Biochemist: The target is thioredoxin from Candidatus Schneideria nysicola: MNNVDNKIIYLNDKNFDKVVLQSDTACLVDFWADWCAPCKQISAILDEICKDFDKNLIIAKLNVSEYTSIANKYNIRSIPTLLLFRNGEVIANKTGSCSKEQLMTFLRTSI

The starting antibody Fv, numbered sequentially along each chain, is: VH: QVQLLESGAELARPGASVKLSCKASGYTISDYDMQWVRQRPGQGLEWIGAIDPLLGTTRYSQKFKGKATLTADTSSSTASMQLSSLASEDSAVYYCARIGYRDDYWGQGTSVTVSS VL: DIQMTQSPSSLSASLGGKVTITCKANQDIRGNVAWYQHKPGKGPRLLIYYASRLQSGISSRFSGSGSGRDYSFSISNLEPEDAATYYCLQLKTIYLTFGGGTKLEIK

Here is the predicted structure of the unmutated complex.
């Protein structure tokens, strides 16, 4: 089934395992917090590319300020941070703000 | 390695303005927020505000609205804070910082002294 | 927004002893607390992040704990160089807040 109209999935402590760890599809997780202004630019880029990647990539977001235990488990040192999961494991990461082109390059070289 | 290098000490008269700078090296300044913090003599640390250097968007502690103005220039990798209408209570050490959860970097501090 | 009440404002302790400093938030901050050491003439130094995680290069004599609104920071086996002012910082919201600070003197 498609990802509910190509929408970004908002993660919490109840759905993280199902969406991120147990999926057969690669999952890009955006770690963000309200105090992080550059995180808003990443969010806008994710909204745009979600429309382009709908069948081969799950795009999800985790609020670090709400779920610090998950952020700590994955050693989130700073934000913005993107983690790419496949088969329950982190296979790539990117920190700091970026352009859409930089994000697309990251995804192509990592999947 | 990340470094934040702040401008030199300022001596100013009441009513004047000063502009403090913070030059970043070892990372791309537009990738992260820049925070500003002060400490008045004998007082604790106070958060002033933050700027997203890429977009120039800012936020301020209510206490510092109208007092501090944050700017950034990505081409020179420099964040700046202007303090206006200086008064004796603005005498303090001012820090710039990139605050993350674990990746945490501070400037050395800039002393501002306001005297009549 | 969020207020951080730090206690005590100052304390004095003996070499080899242990001290505990507390911060209480006025709302649940879900572990979004850092602890800093600040000495005159230097920038603040991060000791503890995520309420309980020890920063790289920091002695294991420093520790942090807590959840919800209530957080604690401790220094064991006090040494002369531990004389400093210590601060909690919350980063739950768009406005960061320091606690009022605790000046530690070693006698």
């Amino acid at each position: 089934m498609n990802n509910v109209d190509n929408k970004i999935i908002y993660l919490n402590d109840k759905n993280f395992d199902k969406v991120v760890l147990q999926s057969d599809t690669a999952c890009l997780v955006d770690f963000w917090a309200d105090w992080c202004a550059p995180c808003k630019q990443i969010s806008a880029i994710l909204d745009e590319i979600c429309k382009d990647f709908d069948k081969n990539l799950i795009i999800a977001k985790l609020n670090v300020s709400e779920y610090t235990s998950i952020a700590n488990k994955y050693n989130i040192r700073s934000i913005p941070t993107l983690l790419l999961f496949r088969n329950g494991e982190v296979i790539a990461n990117k920190t700091g703000s970026c352009s859409k082109e930089q994000l697309m390059t990251f995804l192509r070289t990592s999947i | 390695q990340v470094q934040l290098l702040e401008s030199g000490a300022e001596l100013a008269r009441p009513g004047a303005s000063v502009k403090l700078s913070c030059k970043a090296s070892g990372y791309t300044i537009s990738d992260y927020d820049m925070q500003w913090v002060r400490q008045r003599p004998g007082q604790g640390l106070e958060w002033i505000g933050a700027i997203d250097p890429l977009l120039g968007t800012t936020r301020y502690s209510q206490k510092f609205k109208g007092k501090a103005t944050l700017t950034a220039d990505t081409s020179s990798s420099t964040a700046s804070m202007q303090l206006s209408s200086l008064a004796s209570e603005d005498s303090a050490v001012y820090y710039c910082a990139r605050i993350g959860y674990r990746d945490d970097y501070w400037g050395q501090g800039t002393s501002v002294t306001v005297s009549s | 927004d969020i207020q951080m009440t730090q206690s005590p404002s100052s304390l004095s302790a003996s070499l080899g002893g242990k001290v505990t400093i507390t911060c209480k938030a006025n709302q649940d901050i879900r572990g979004n607390v850092a602890w800093y050491q600040h000495k005159p003439g230097k920038g603040p130094r991060l000791l503890i992040y995520y309420a309980s995680r020890l920063q790289s290069g920091i002695s294991s004599r420093f520790s942090g704990s807590g959840s919800g609104r209530d957080y604690s920071f401790s220094i064991s086996n006090l040494e002369p160089e531990d004389a400093a002012t210590y601060y909690c910082l919350q980063l739950k919201t768009i406005y960061l807040t320091f606690g009022g600070g605790t000046k530690l003197e070693i006698k």

Structural biologist: Nothing here is measured; every structure and every effect on binding is a model's prediction.

Biochemist: VH Gly100, in CDR-H3, grazes the target's Trp35. What consequence do you predict for G100H?

Structural biologist: Probably much weaker engagement. No reliable pose emerges; the loop may need glycine's small size or flexibility.

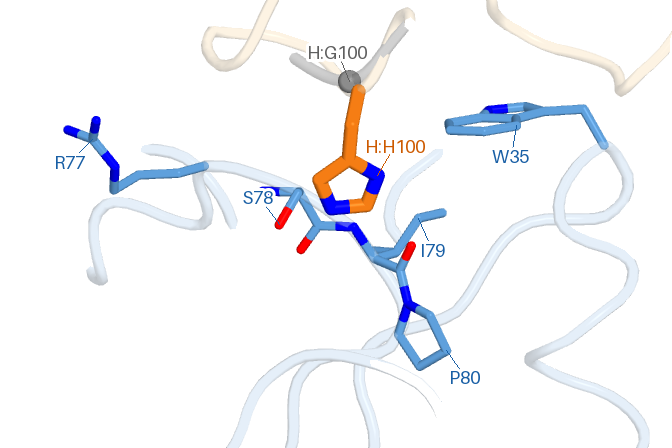
VH G100H is overlaid on the parent pose, with the old residue gray, the new orange, and target residues including Trp35 and Ile79 blue. In every panel, a dashed line is a polar contact in that particular model; the text follows the consensus of the predictions, so the two can differ.

Biochemist: Neighboring VH Ile99 also brushes target Trp35. Does I99V make a better or worse binder?

Structural biologist: A far worse one, by prediction, with no dependable placement. So faint a contact hardly explains that.

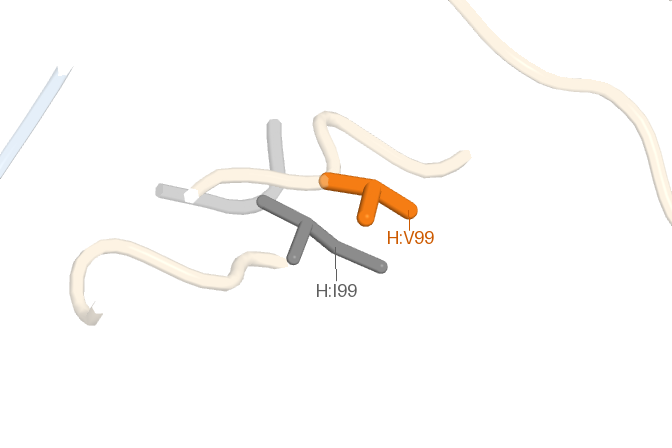
VH I99V is shown, with no target residue close enough to draw.

Biochemist: VH Tyr32, in CDR-H1, rests against target Ser78, Ile79, Pro80 and Gly96. Which way does binding move with Y32R?

Structural biologist: Sharply downward in the model, and the pose becomes uncertain. This largely nonpolar patch probably suits a ring better than a flexible, charged chain.

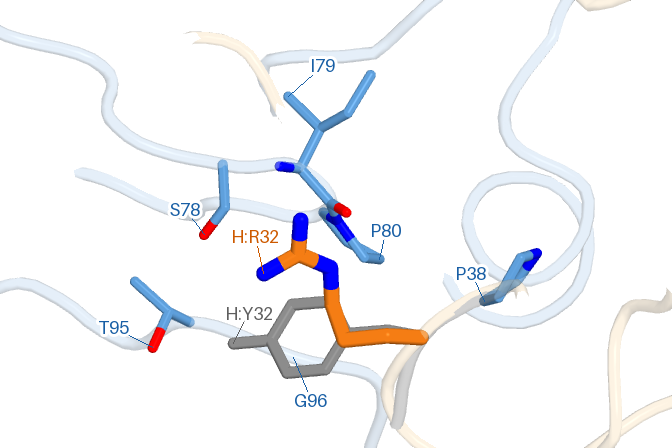
VH Y32R is overlaid on the parent pose near target Ser78, Ile79, Pro80 and Gly96.

Biochemist: VL Ile94, in CDR-L3, lies against target Trp35. What does I94L do to affinity?

Structural biologist: It lowers predicted affinity greatly, leaving no convincing complex. Leucine is just as hydrophobic but branches differently, so shape may matter.

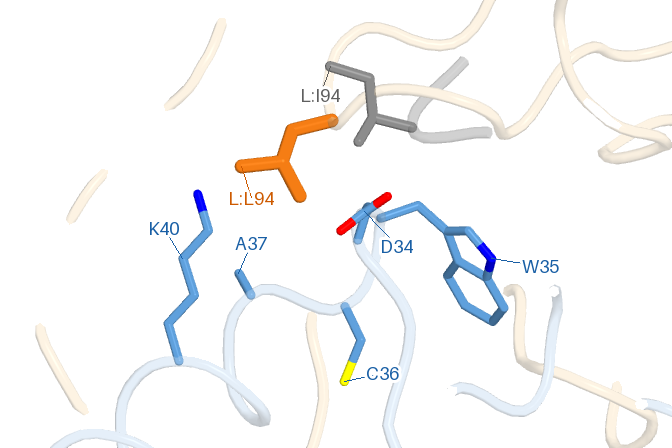
VL I94L appears beside target Asp34, Trp35 and Ala37.

Biochemist: Next door, VL Thr93 only skims target Trp35. Your prediction for T93L?

Structural biologist: Probably weaker engagement, without a trustworthy pose. The contacts offer no clear reason.

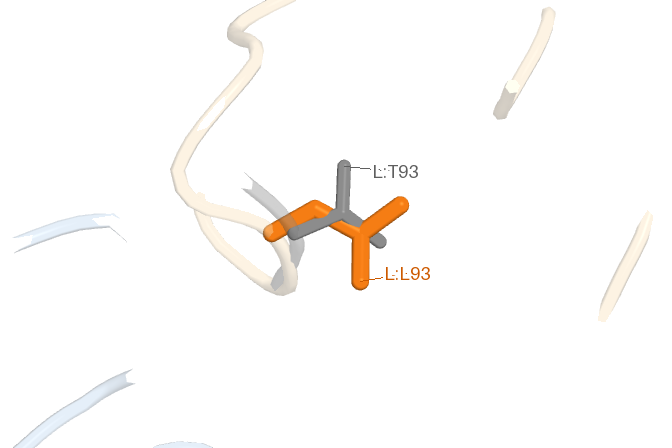
VL T93L is overlaid on the parent pose, with no target residue close enough to draw.

Biochemist: One design combines VH D31K, Y101I and R102V. Asp31 touches target Gly96, Tyr101 meets target Trp35, Val64 and Ile79, and Arg102 lies along target Arg77. Asp31 and Arg102 also make backbone hydrogen bonds to target Ser97 and Arg77, respectively. Better or worse?

Structural biologist: Far worse, as modelled, with no settled pose. Reversing a charge and shrinking two side chains could disrupt several contacts, but no single mutation can be blamed.

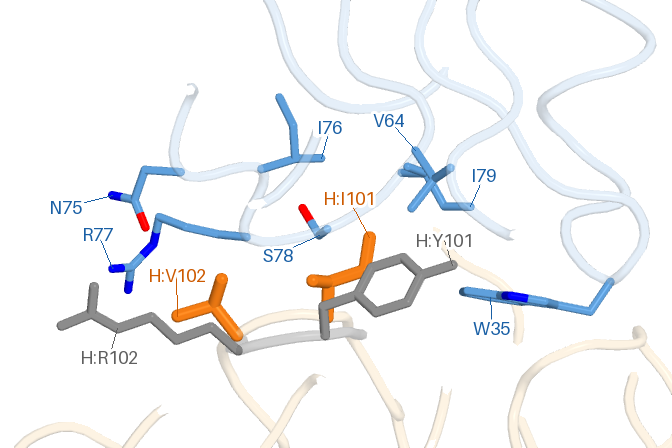
VH Y101I and R102V are overlaid on the parent pose near target Trp35, Val64, Arg77 and Ile79.

Biochemist: Back to VL Ile94, against target Trp35. Where does I94W take binding?

Structural biologist: Steeply down, the model predicts, and placement is again unreliable. An indole may be too bulky where even leucine seems to fit poorly.

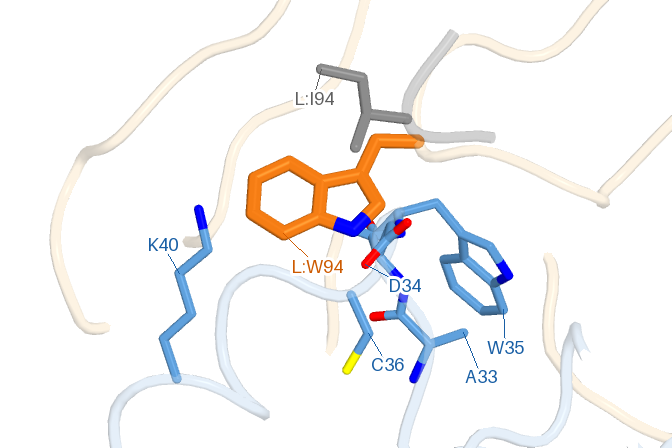
VL I94W is overlaid on the parent pose near target Asp34, Trp35 and Cys36.

Biochemist: VH Arg59 lightly touches target Trp35 and Ala37 from CDR-H2. How does R59G affect affinity?

Structural biologist: Computed affinity falls a long way, and no firm pose remains. Glycine may loosen the local backbone; those light contacts explain little.

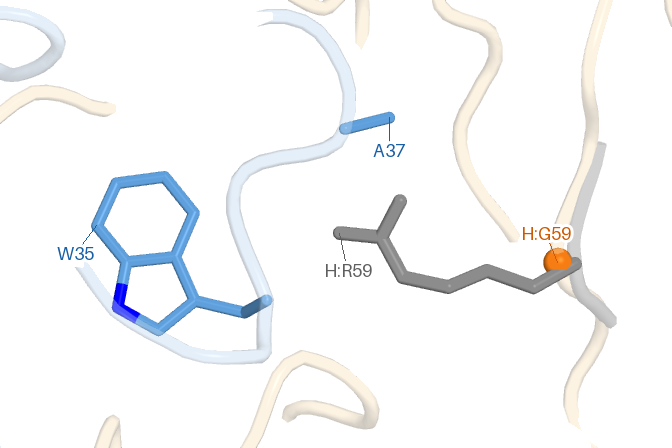
VH R59G is overlaid on the parent pose beside target Trp35 and Ala37.

Biochemist: VH Leu54, in the same loop, just reaches target Gln41 and Ser97. What should follow from L54I?

Structural biologist: Probably much weaker engagement, with no credible pose. Branching next to the backbone might strain the loop, though that is conjecture.

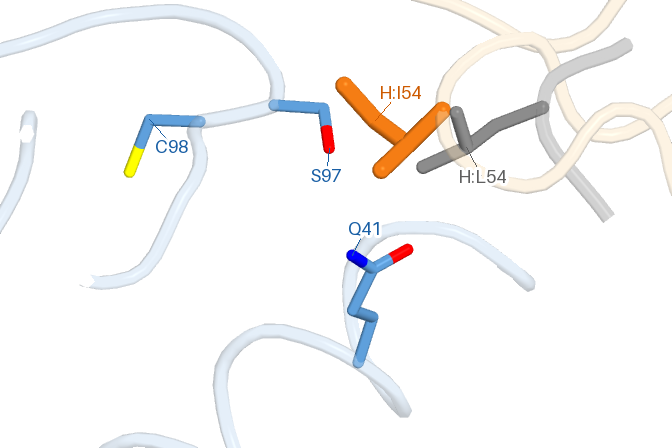
VH L54I is shown with target Gln41, Ser97 and Cys98.

Biochemist: VH Asp33 sits against target Pro38. Is D33L a better or worse binder?

Structural biologist: Much worse, by prediction, and it cannot be placed reliably. Leucine might seem suited to proline, but aspartate's size or polarity may matter more.

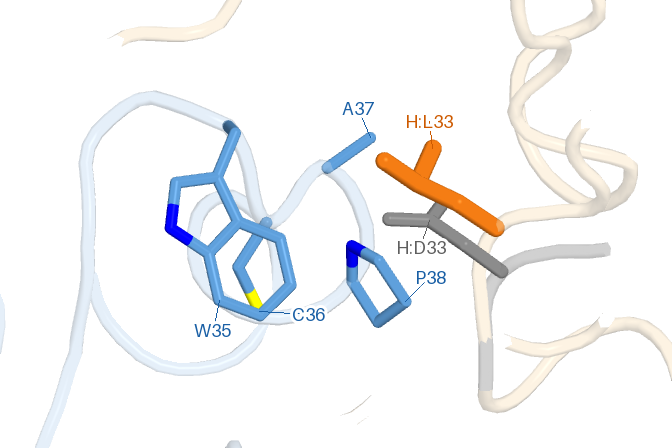
VH D33L is shown with target Trp35, Cys36, Ala37 and Pro38.

Biochemist: VH Asp52, in CDR-H2, hardly contacts target Pro38. Which direction does binding go with D52F?

Structural biologist: Strongly upward in the model, so this becomes the parent sequence. Phe52 nestles against target Pro38, Gln41 and Ser97, probably covering surface that aspartate leaves open. Hydrogen bonds also appear from VH Tyr32 to target Ser78 and from VL Arg53 to target Ser69.

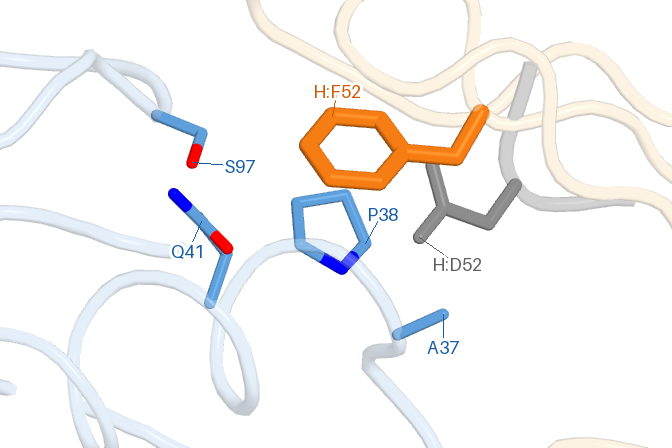
VH D52F is shown with target Ala37, Pro38, Gln41 and Ser97.

Biochemist: In this parent, VL Ile94 touches target Trp35 and Ala37. What does I94A do to affinity?

Structural biologist: It cuts predicted affinity heavily. Alanine scarcely reaches target Trp35, and VL Lys92 loses its salt bridge to target Asp34. VH Leu54 and Leu55 also part from target Cys98 and Gln41. Since smaller, larger and differently branched replacements all fare badly, isoleucine's particular shape seems important.

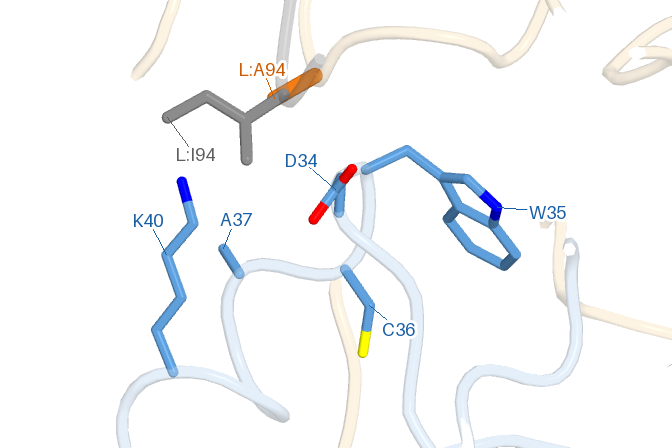
VL I94A appears beside target Asp34, Trp35 and Ala37.

Biochemist: VH Tyr32 still covers its patch, now hydrogen-bonding to target Ser78 and the Gly96 backbone. What do you expect from Y32F?

Structural biologist: Probably stronger engagement, and it becomes the parent sequence. The ring keeps its packing and adds target Thr95. The hydroxyl's bonds go, but VH Arg98 and Asp103 now hydrogen-bond to target Ser78. Given the arginine result, the ring appears to be what counts.

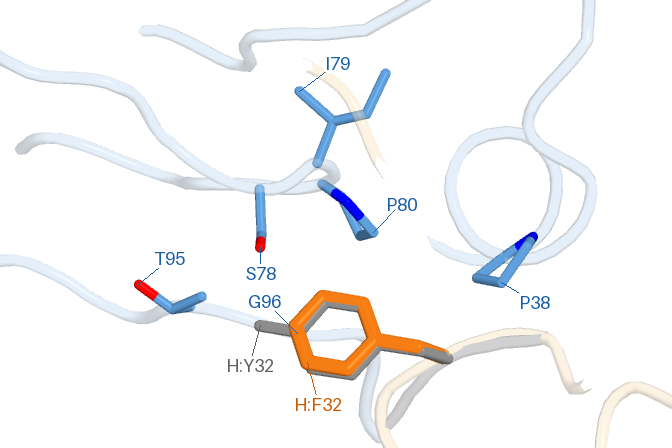
VH Y32F is shown with target Ser78, Ile79, Pro80, Thr95 and Gly96.

Biochemist: VH Arg102 lies along target Arg77, their backbones hydrogen-bonded. Does R102Y make the binder better or worse?

Structural biologist: Far worse, as computed. Tyrosine keeps both contacts, but VH Tyr101 leaves target Ile79, and VL Tyr49 loses its hydrogen bond to target Asn72. The ring may displace its neighbors, outweighing any benefit from removing a positive charge beside another.

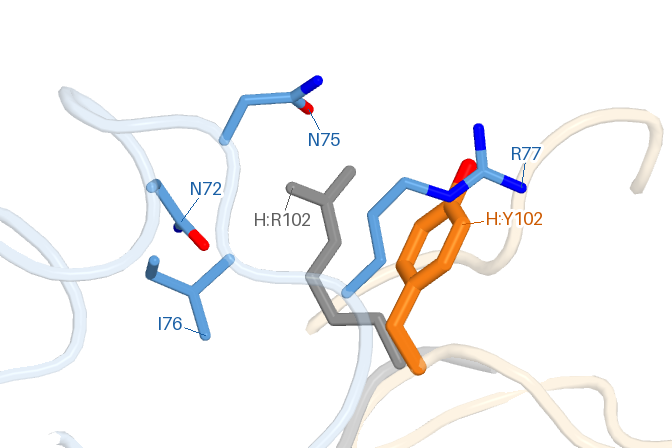
VH R102Y is shown with target Asn72, Asn75, Ile76 and Arg77.

Biochemist: Take VH F52Y and L54R with VL R53N. Phe52 contacts target Pro38, Gln41 and Ser97, Leu54 touches target Cys98, and Arg53 hydrogen-bonds to target Thr68. Which way does binding move?

Structural biologist: Upward, by prediction, so all three carry forward. Tyr52 keeps its packing, adds target Ala37, and hydrogen-bonds to target Gln41 and Ser97. Arg54 retains the Cys98 contact and bonds to Ser97's side chain and backbone, while VL Asn53 bonds to target Asn72.

VH Ser30 and Asp31 gain hydrogen bonds to target Ser97, and VH Asp33 to the target's Ala37 backbone. VH Tyr101 loses contact with target Ile79, as does VL Ile94 with target Ala37. The richer polar network plausibly explains the gain, but no mutation earns individual credit.

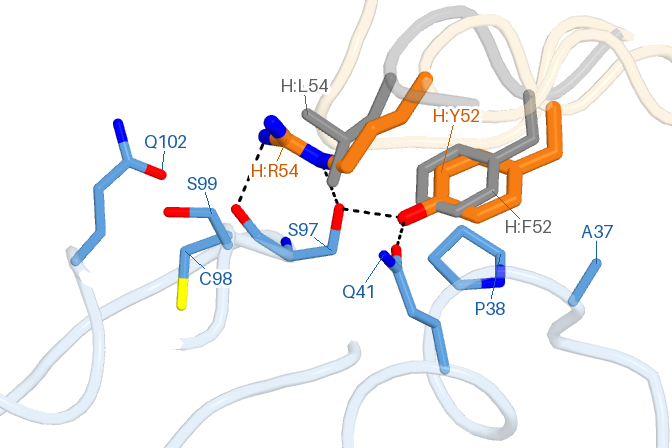
VH F52Y and L54R are shown with target Ala37, Pro38, Gln41, Ser97 and Cys98.

Biochemist: Which design is best overall?

Structural biologist: That one, carrying VH Y32F, D52Y and L54R plus VL R53N. It has a confidently modelled interface and is predicted to bind far better than the start: VH: QVQLLESGAELARPGASVKLSCKASGYTISDFDMQWVRQRPGQGLEWIGAIYPRLGTTRYSQKFKGKATLTADTSSSTASMQLSSLASEDSAVYYCARIGYRDDYWGQGTSVTVSS VL: DIQMTQSPSSLSASLGGKVTITCKANQDIRGNVAWYQHKPGKGPRLLIYYASNLQSGISSRFSGSGSGRDYSFSISNLEPEDAATYYCLQLKTIYLTFGGGTKLEIK

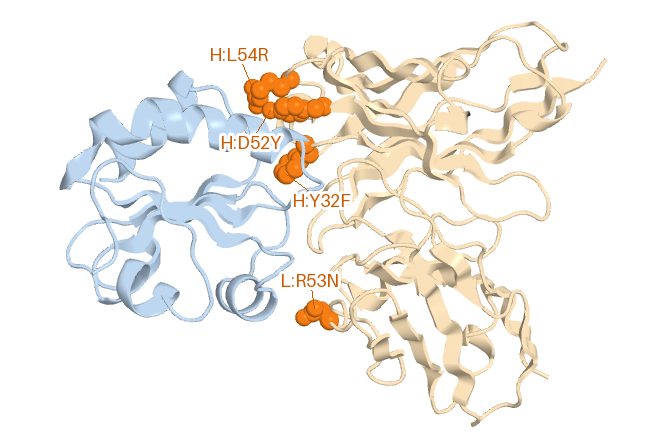
The final complex shows the target pale blue, the binder pale orange, and the mutated side chains as orange spheres.

Biochemist: What does this target want from a binder?

Structural biologist: The predictions favor aromatic rings at two sites. At VH 52, a ring covers target Pro38, Gln41 and Ser97, the largest gain traceable to one mutation. At VH 32, phenylalanine suits the patch around target Ile79 and Gly96. Target Trp35 is met by hydrophobic VL Leu91 and Ile94, with isoleucine preferred at 94.

Polar contacts complete the modelled interface. VH Arg102 and Asp103 pair with the backbone of target Arg77, and Asp103 also forms a salt bridge with it. VL Arg30 and Lys92 complement target Glu66 and Asp34. VH Tyr101 and VL Tyr49 and Asn53 hydrogen-bond to target Asn72, while VH Tyr52 and Arg54 engage target Ser97, though Tyr52, Arg54 and Asn53 are supported only as a set.

The predictions discourage arginine at VH 32, leucine at VH 33, isoleucine at VH 54 and tyrosine at VH 102. They also favor keeping VH Arg59, Ile99 and Gly100 and VL Thr93, where faint contact does not mean freedom to mutate.